# Engineering a nanobody against an HMA domain-containing protein

The target is an HMA domain-containing protein from Mesangiospermae, possibly a single domain of it: MKQKVVLKVAMNCEKCRSEALQVAAGQAGVDSVALDGKEKEKVVVIGDFDAVKLTNNLRKKVGATEILTLGKHN

The starting nanobody, numbered sequentially along its chain, is: EVQLVESGGGLVQPGGSLRLSCAASGFSFSDFNYIGWVRRAPGKGEELVARILPILGDTSYADSVKGRFTISADISKNTAYLQMNSLRVEDTAVYYCAKIAVPTEDNPEPEVYWGQGTLVTVSS

Computed backbone of the complex, before any changes:
Amino acid sequence: MKQKVVLKVAMNCEKCRSEALQVAAGQAGVDSVALDGKEKEKVVVIGDFDAVKLTNNLRKKVGATEILTLGKHN
Amino acid sequence: EVQLVESGGGLVQPGGSLRLSCAASGFSFSDFNYIGWVRRAPGKGEELVARILPILGDTSYADSVKGRFTISADISKNTAYLQMNSLRVEDTAVYYCAKIAVPTEDNPEPEVYWGQGTLVTVSS
């Protein structure tokens, strides 16, 4: 079952936002990744992936990360 | 059925400590749900004093209790705790354990489930 997760990530630069997209896209089971929000502070991830692992990877490689929403995607 | 059972309340002098427990059933702490402690003092509204997302370990605190209260969770026991130190008379309240759902796009307002509460009285 596919899920859609919206995360708020501390990203202060274009390089940081690019890294967030790369980290999320590289996660096993991810179908799509996009930025969202007025300041491009959100990462939208769709797929069949481990949300805990993704959150921890973003925290390690990019910055402070929290889940804003999490739900099924069909 | 979601159930939350609080314990550990009682009478304590100012400067004292208490540890509250919240045993949960009907859902797992490995799910994406917040567990919070909400207090209601006589004649006052509700205040969320502490919150944890057990699966990730994220915590947050109200300014009124920062540095004095610590929330924690034991996923294997499906139990959350509130360590309350340096208690003050204004901490007197009924303390409720709450399950707070993570929002979805279709339902952005979190559903909240409450326990029955445990009374904490701080008095000399």

All structures and binding effects described here are computed, not measured.

## The CDR loops

Following S30E+Y34R, the target is predicted to be bound worse than by the running best, which is the starting nanobody. The mutations add an acid to CDR1 and replace an aromatic ring with a positive charge. Neither design can be placed reliably on the target, so contacts cannot explain the difference.

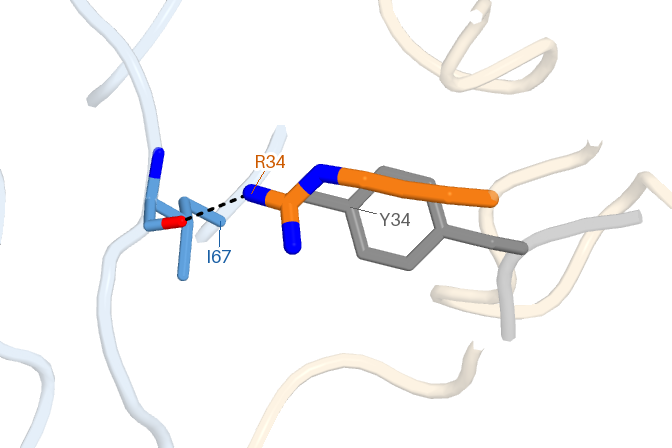
Y34R is shown near target I67, with the old side chain in gray, the new one in orange and the target in blue. In every panel, a dashed line is a polar contact in that particular model; the text counts only contacts that most of the models share.

What the F32R+T104Q candidate does to predicted binding, relative to the running best, is reduce it. A hydrophobic ring in CDR1 becomes a charged side chain, and a small polar residue in CDR3 grows longer. The binding mode stays uncertain, and neither mutation can be singled out.

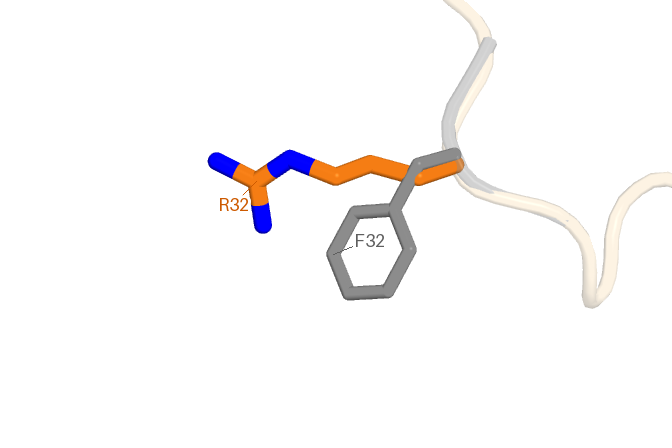
F32R is shown with the old binder overlaid on the new pose and no target residue close enough to draw.

Under L56A+P103L+E105N, the computed affinity moves downward. This candidate trims a CDR2 leucine and removes both a rigid proline and a negative charge from CDR3. There is no dependable model of the complex to show which change matters.

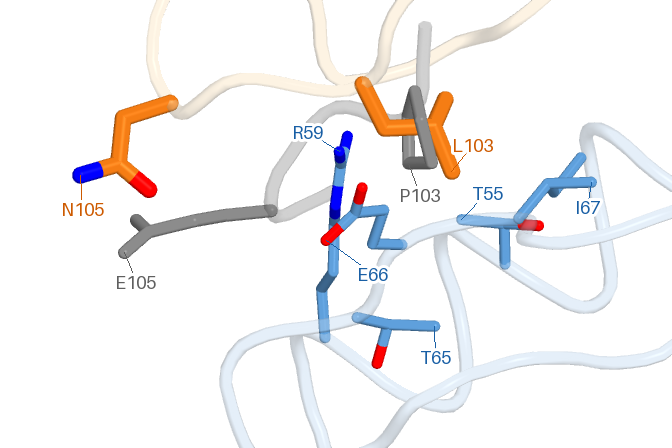
P103L+E105N is shown with target T55, R59, E66 and I67, the old binder overlaid on the new pose.

For E105D, the predicted direction of binding is downward. The CDR3 side chain keeps its charge but loses a methylene group. Shorter reach might be responsible, although no target partner can be assigned with confidence.

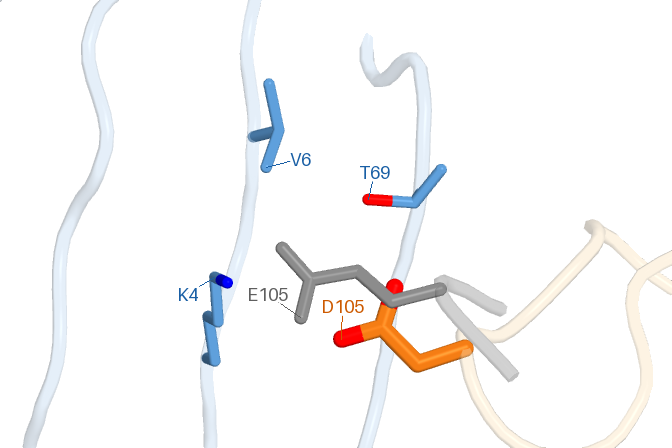
E105D is shown with target K4, V6 and T69.

The candidate modeled next is P103S+E105Y, and it appears to impair binding. Serine allows the CDR3 backbone more freedom than proline, while tyrosine exchanges charge for aromatic bulk. The nanobody still finds no clear position, leaving the cause open.

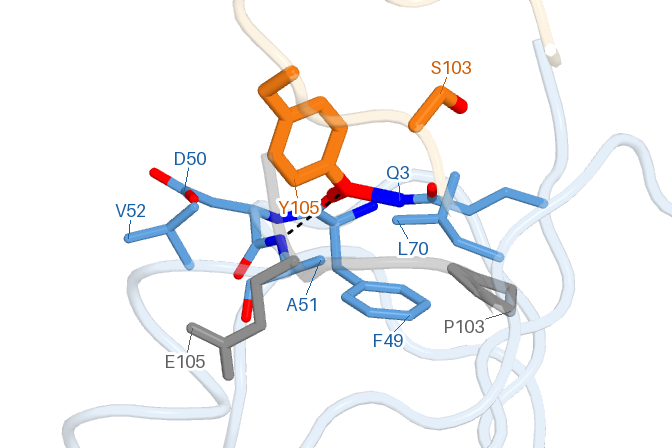
P103S+E105Y is shown with target F49, A51, V52 and L70, the old binder overlaid on the new pose.

Following I55V+P103I+T104S, the target is expected to be bound worse than by the running best. Binder positions 55 in CDR2 and 104 in CDR3 each lose a carbon, again without interpretable contacts. Every replacement of P103 so far accompanies a decline, but always alongside other mutations.

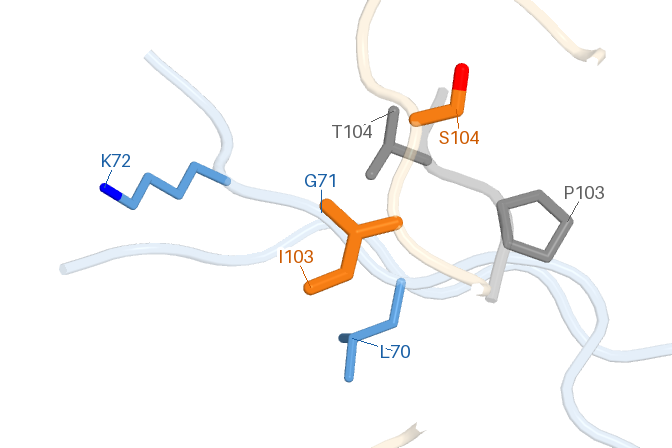
P103I+T104S is shown with target L70, G71 and K72, the old binder overlaid on the new pose.

## CDR2 and its neighboring loops

The effect of I55L+D58N+T104V is to reduce predicted binding. In CDR2, a hydrophobic side chain changes shape and an acid becomes an amide of similar length, while CDR3 loses a hydroxyl. The placement remains too doubtful to supply a reason.

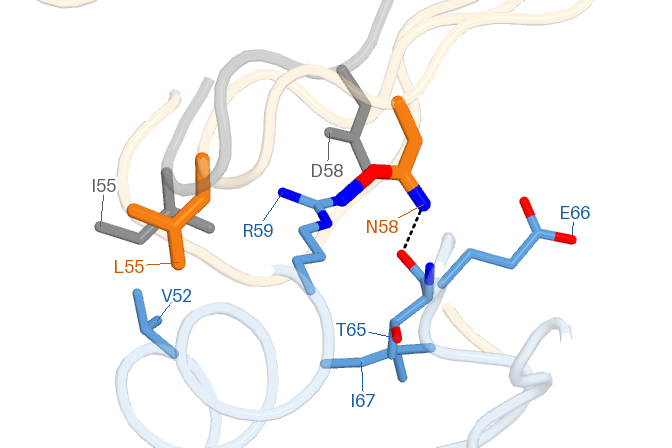
I55L+D58N is shown with target V52, R59, E66 and I67.

Under G57A+D58Q, the computed affinity moves upward, and this candidate becomes the running best. A credible binding mode now emerges, in which binder Q58 rests against target E66 and hydrogen-bonds to the backbone of target I67, in a strand. Binder A57 makes no persistent contact.

Glutamine plausibly suits this site because it avoids placing a negative charge beside target E66 and reaches farther than aspartate or the asparagine tried earlier. Alanine may also stiffen the loop, so the gain belongs to the pair.

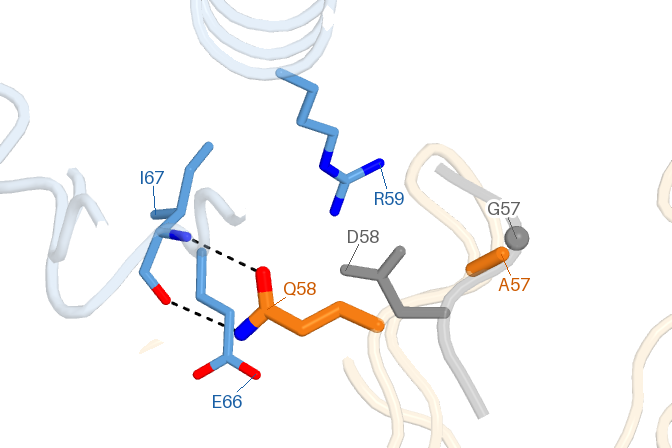
G57A+D58Q is shown with target R59, E66 and I67.

For L56V+E111P, predicted binding goes down. In the running best, binder L56 nestles against target V52, T55 and I67, and its backbone hydrogen-bonds to target R59. Binder E111 has no lasting contact. The candidate loses its defined placement, which could reflect either the smaller side chain or a proline constraining CDR3.

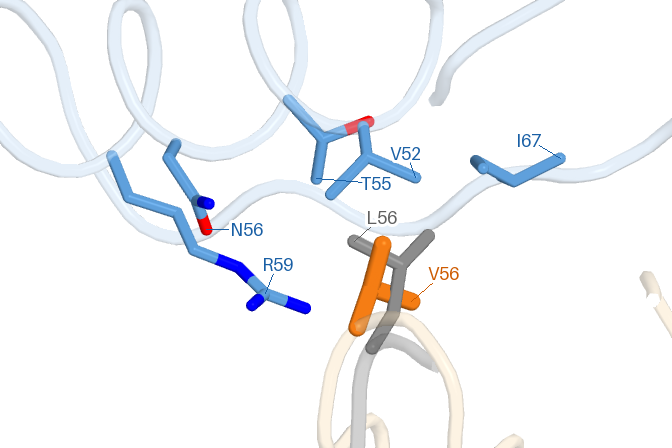
L56V is shown with target V52, T55, R59 and I67.

Modeled here is Y34N+I55R+L56I, which appears to impair binding severely. Beforehand, binder Y34 grazes target I67, binder I55 lies against target V52, and binder L56 spans helix and strand. Afterward, no reliable arrangement remains. A charge beside nonpolar V52 is a plausible cost, although the other mutations may contribute.

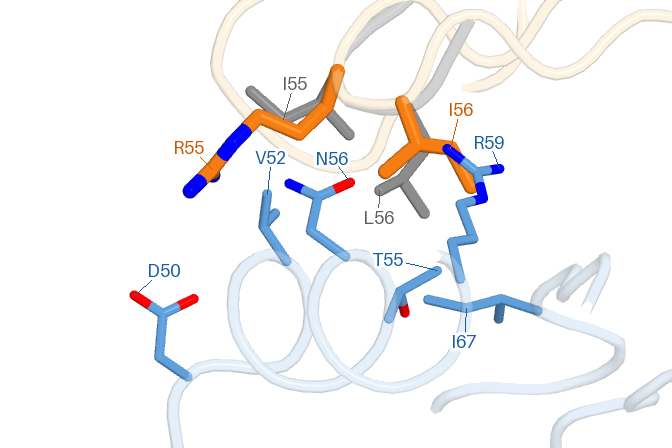
I55R+L56I is overlaid on the earlier design's pose, with target V52, T55, R59 and I67.

Following Q58D+N107E+V112T, the target is predicted to be bound far worse than by the running best. Of the replaced binder residues, only Q58 consistently touches the target, and the candidate has no settled binding mode. Aspartate may forfeit the hydrogen bond to target I67 and repel target E66, though indirect effects from CDR3 remain possible.

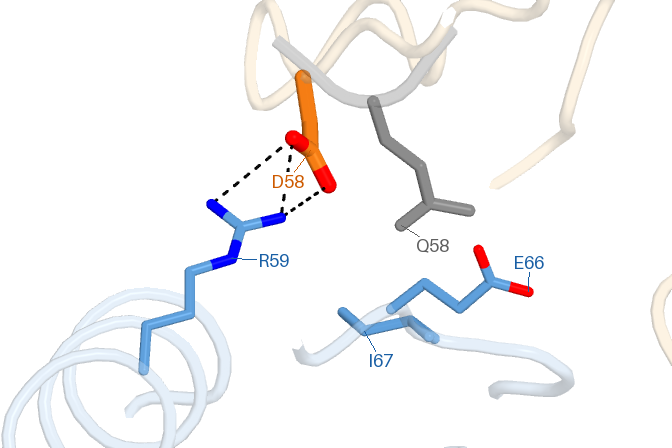
Q58D is shown with target R59, E66 and I67.

What Y34R alone does to computed binding is reduce it sharply. Binder Y34 only brushes target I67, yet with arginine the complex becomes poorly defined. So light a contact does not explain so large a loss. In this sequence, the position may matter more for supporting the binder's own loops.

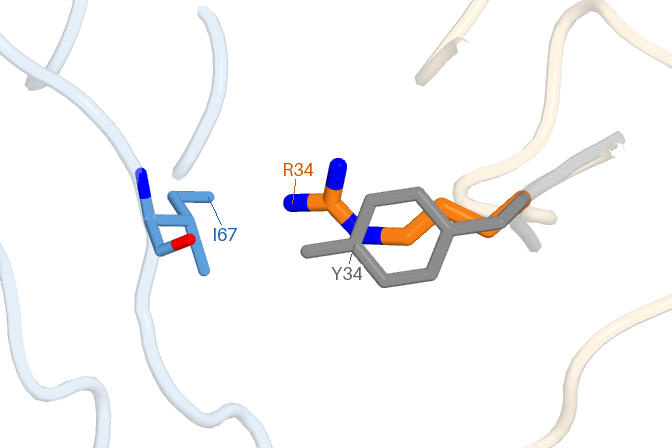
Y34R is overlaid on the earlier design's pose, with target I67.

## CDR3, CDR1 and the target strands

Under V102P+E105S, the predicted affinity moves steeply downward. In the running best, binder V102 leans on target T69, while binder E105 lies against target K4 and forms a salt bridge with it. The candidate cannot be positioned with confidence. Serine cannot supply that charge pairing, and proline may distort CDR3.

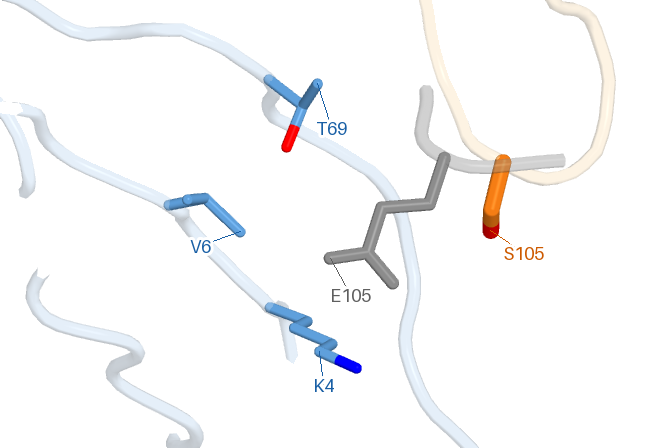
E105S is overlaid on the earlier design's pose, with target K4, V6 and T69.

For Y34I+V102Y, the direction of modeled binding is strongly downward. The binder's light touch on target I67 and its packing against target T69 give way to an uncertain arrangement. Tyrosine may be too bulky at position 102, but losing the ring at position 34 could also be responsible.

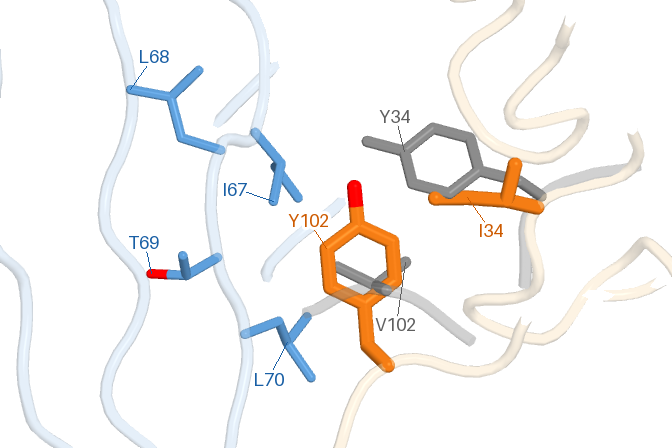
Y34I+V102Y is overlaid on the earlier design's pose, with target I67, L68, T69 and L70.

What is modeled in this case is L56V+V102L+E105D, and it appears to enhance binding, making it the running best. Binder V56 keeps the leucine's contacts with target V52, T55 and I67, and its backbone still bonds to target R59. Binder position 102 shifts from target T69 to L70. Binder D105 retains the salt bridge to target K4 without the glutamate's packing, and binder Q58 gains packing against target I67.

L56V and E105D have each appeared in candidates with weaker predicted binding, which makes V102L a tempting explanation. The surrounding sequence differs, however, and leucine is not tested alone.

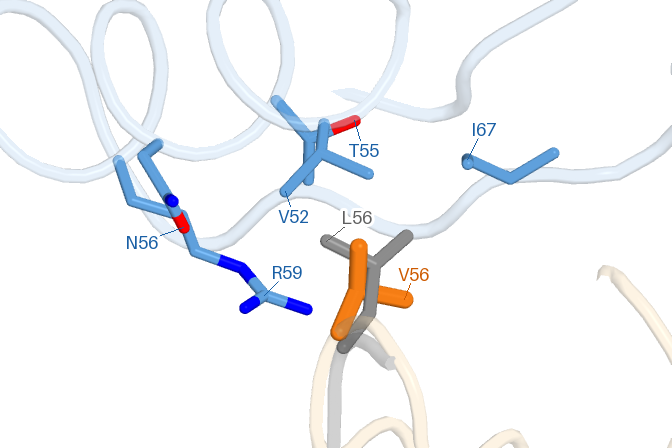
L56V is shown with target V52, T55, R59 and I67.

Following Y34I+I55M+L102R, the target is expected to be bound much worse than by the running best. Binder Y34, I55 and L102 previously meet target I67 (lightly), V52 and L70, respectively, whereas the candidate has no trustworthy placement. These partners are all nonpolar, so arginine may be a poor match, and the other mutations may disturb the fit.

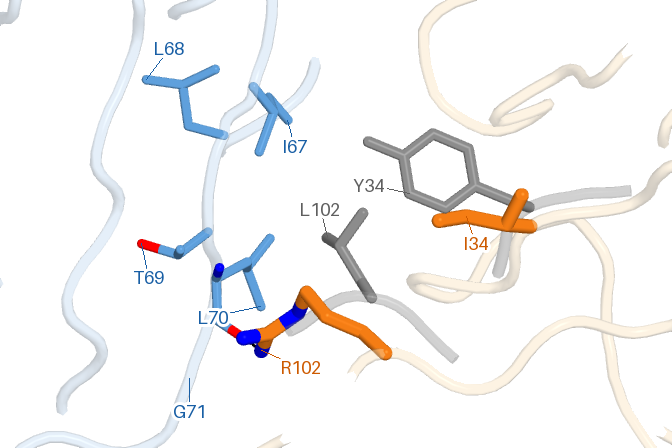
Y34I+L102R is shown with target I67, L68, T69, L70 and G71.

The effect of I100E on predicted binding is to improve it, and the mutation joins the running best. Neither isoleucine nor glutamate touches the target consistently here, but binder L102 gains contacts with target I67, L68 and T69. The benefit of this single mutation therefore seems indirect, perhaps through a change in how CDR3 lies along the strand.

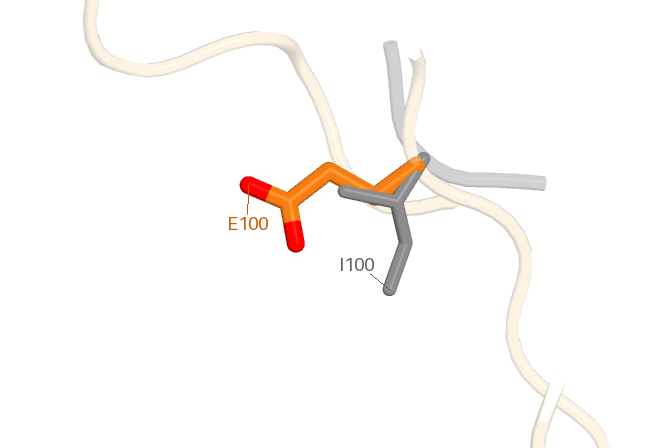
I100E is shown with no target residue close enough to draw.

Under S30E+N33D+Y34R, the computed affinity moves upward, and the candidate becomes the running best. None of the new side chains holds a steady target contact, and the tyrosine's faint touch on target I67 disappears. Elsewhere, binder F32 gains packing against target A51 and binder L53 against target I67, while binder L102 lets go of target L68 and T69.

Y34R alone sharply lowers predicted binding in an earlier design, so its effect appears to depend on context. The acids now at binder positions 33 and 100 might help accommodate its charge, although the target contacts cannot establish this.

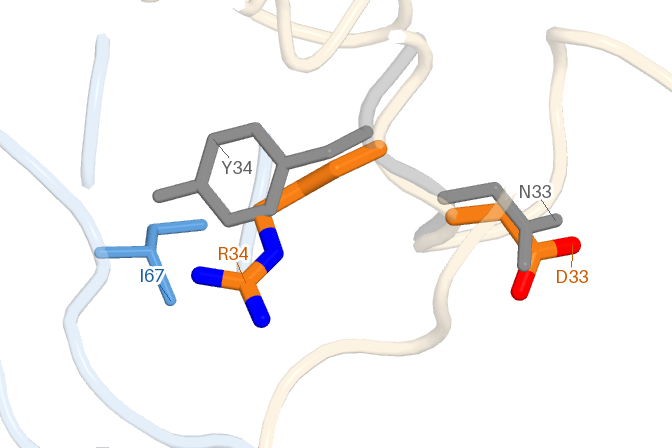
N33D+Y34R is shown with target I67.

## The whole interface

The best design overall carries S30E+N33D+Y34R+L56V+G57A+D58Q+I100E+V102L+E105D. It is predicted to bind far better than the starting nanobody, with moderate confidence in the modeled interface.

Its sequence is: EVQLVESGGGLVQPGGSLRLSCAASGFSFEDFDRIGWVRRAPGKGEELVARILPIVAQTSYADSVKGRFTISADISKNTAYLQMNSLRVEDTAVYYCAKEALPTDDNPEPEVYWGQGTLVTVSS

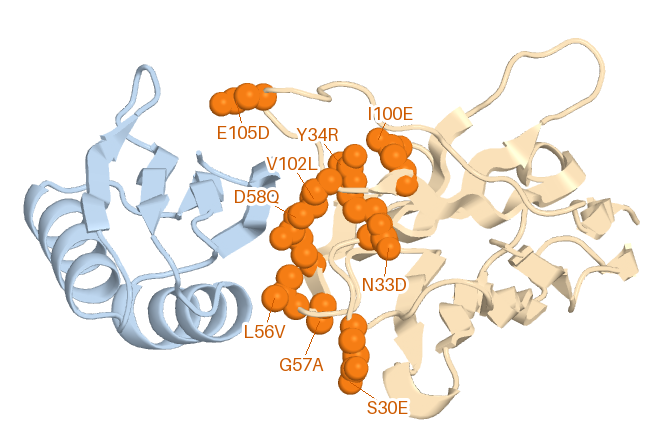
The final complex is shown with the target in pale blue, the binder in pale orange and side chains that differ from the start as orange spheres.

The predictions favor a hydrophobic center covering target V52 in a helix and I67 in a strand. The aromatic binder residue F32 meets both, along with target A51 and L70. Aliphatic CDR2 residues complete the patch: L53 against target I67, I55 against target V52, and V56 against both and target T55, with its backbone bonded to target R59.

Around that center, the favored binder has a long, neutral amide at position 58 to reach the backbone of target I67, a medium-sized aliphatic residue at 102 to pack against I67, and an acid at 105 to pair with target K4. Binder P103 rests on target T69 and shares a backbone hydrogen bond with target L70, while the small binder residue T104 sits against target G71. Glutamate at binder position 100 is favored despite lacking a steady contact.

The predictions argue against arginine at binder positions 32, 55 and 102, aspartate at 58, proline or tyrosine at 102, and removing P103 or the charge at 105, although these cautions come from combined mutations. Arginine at 34 is favored only in the company of the other final mutations, so it is best carried over together with them.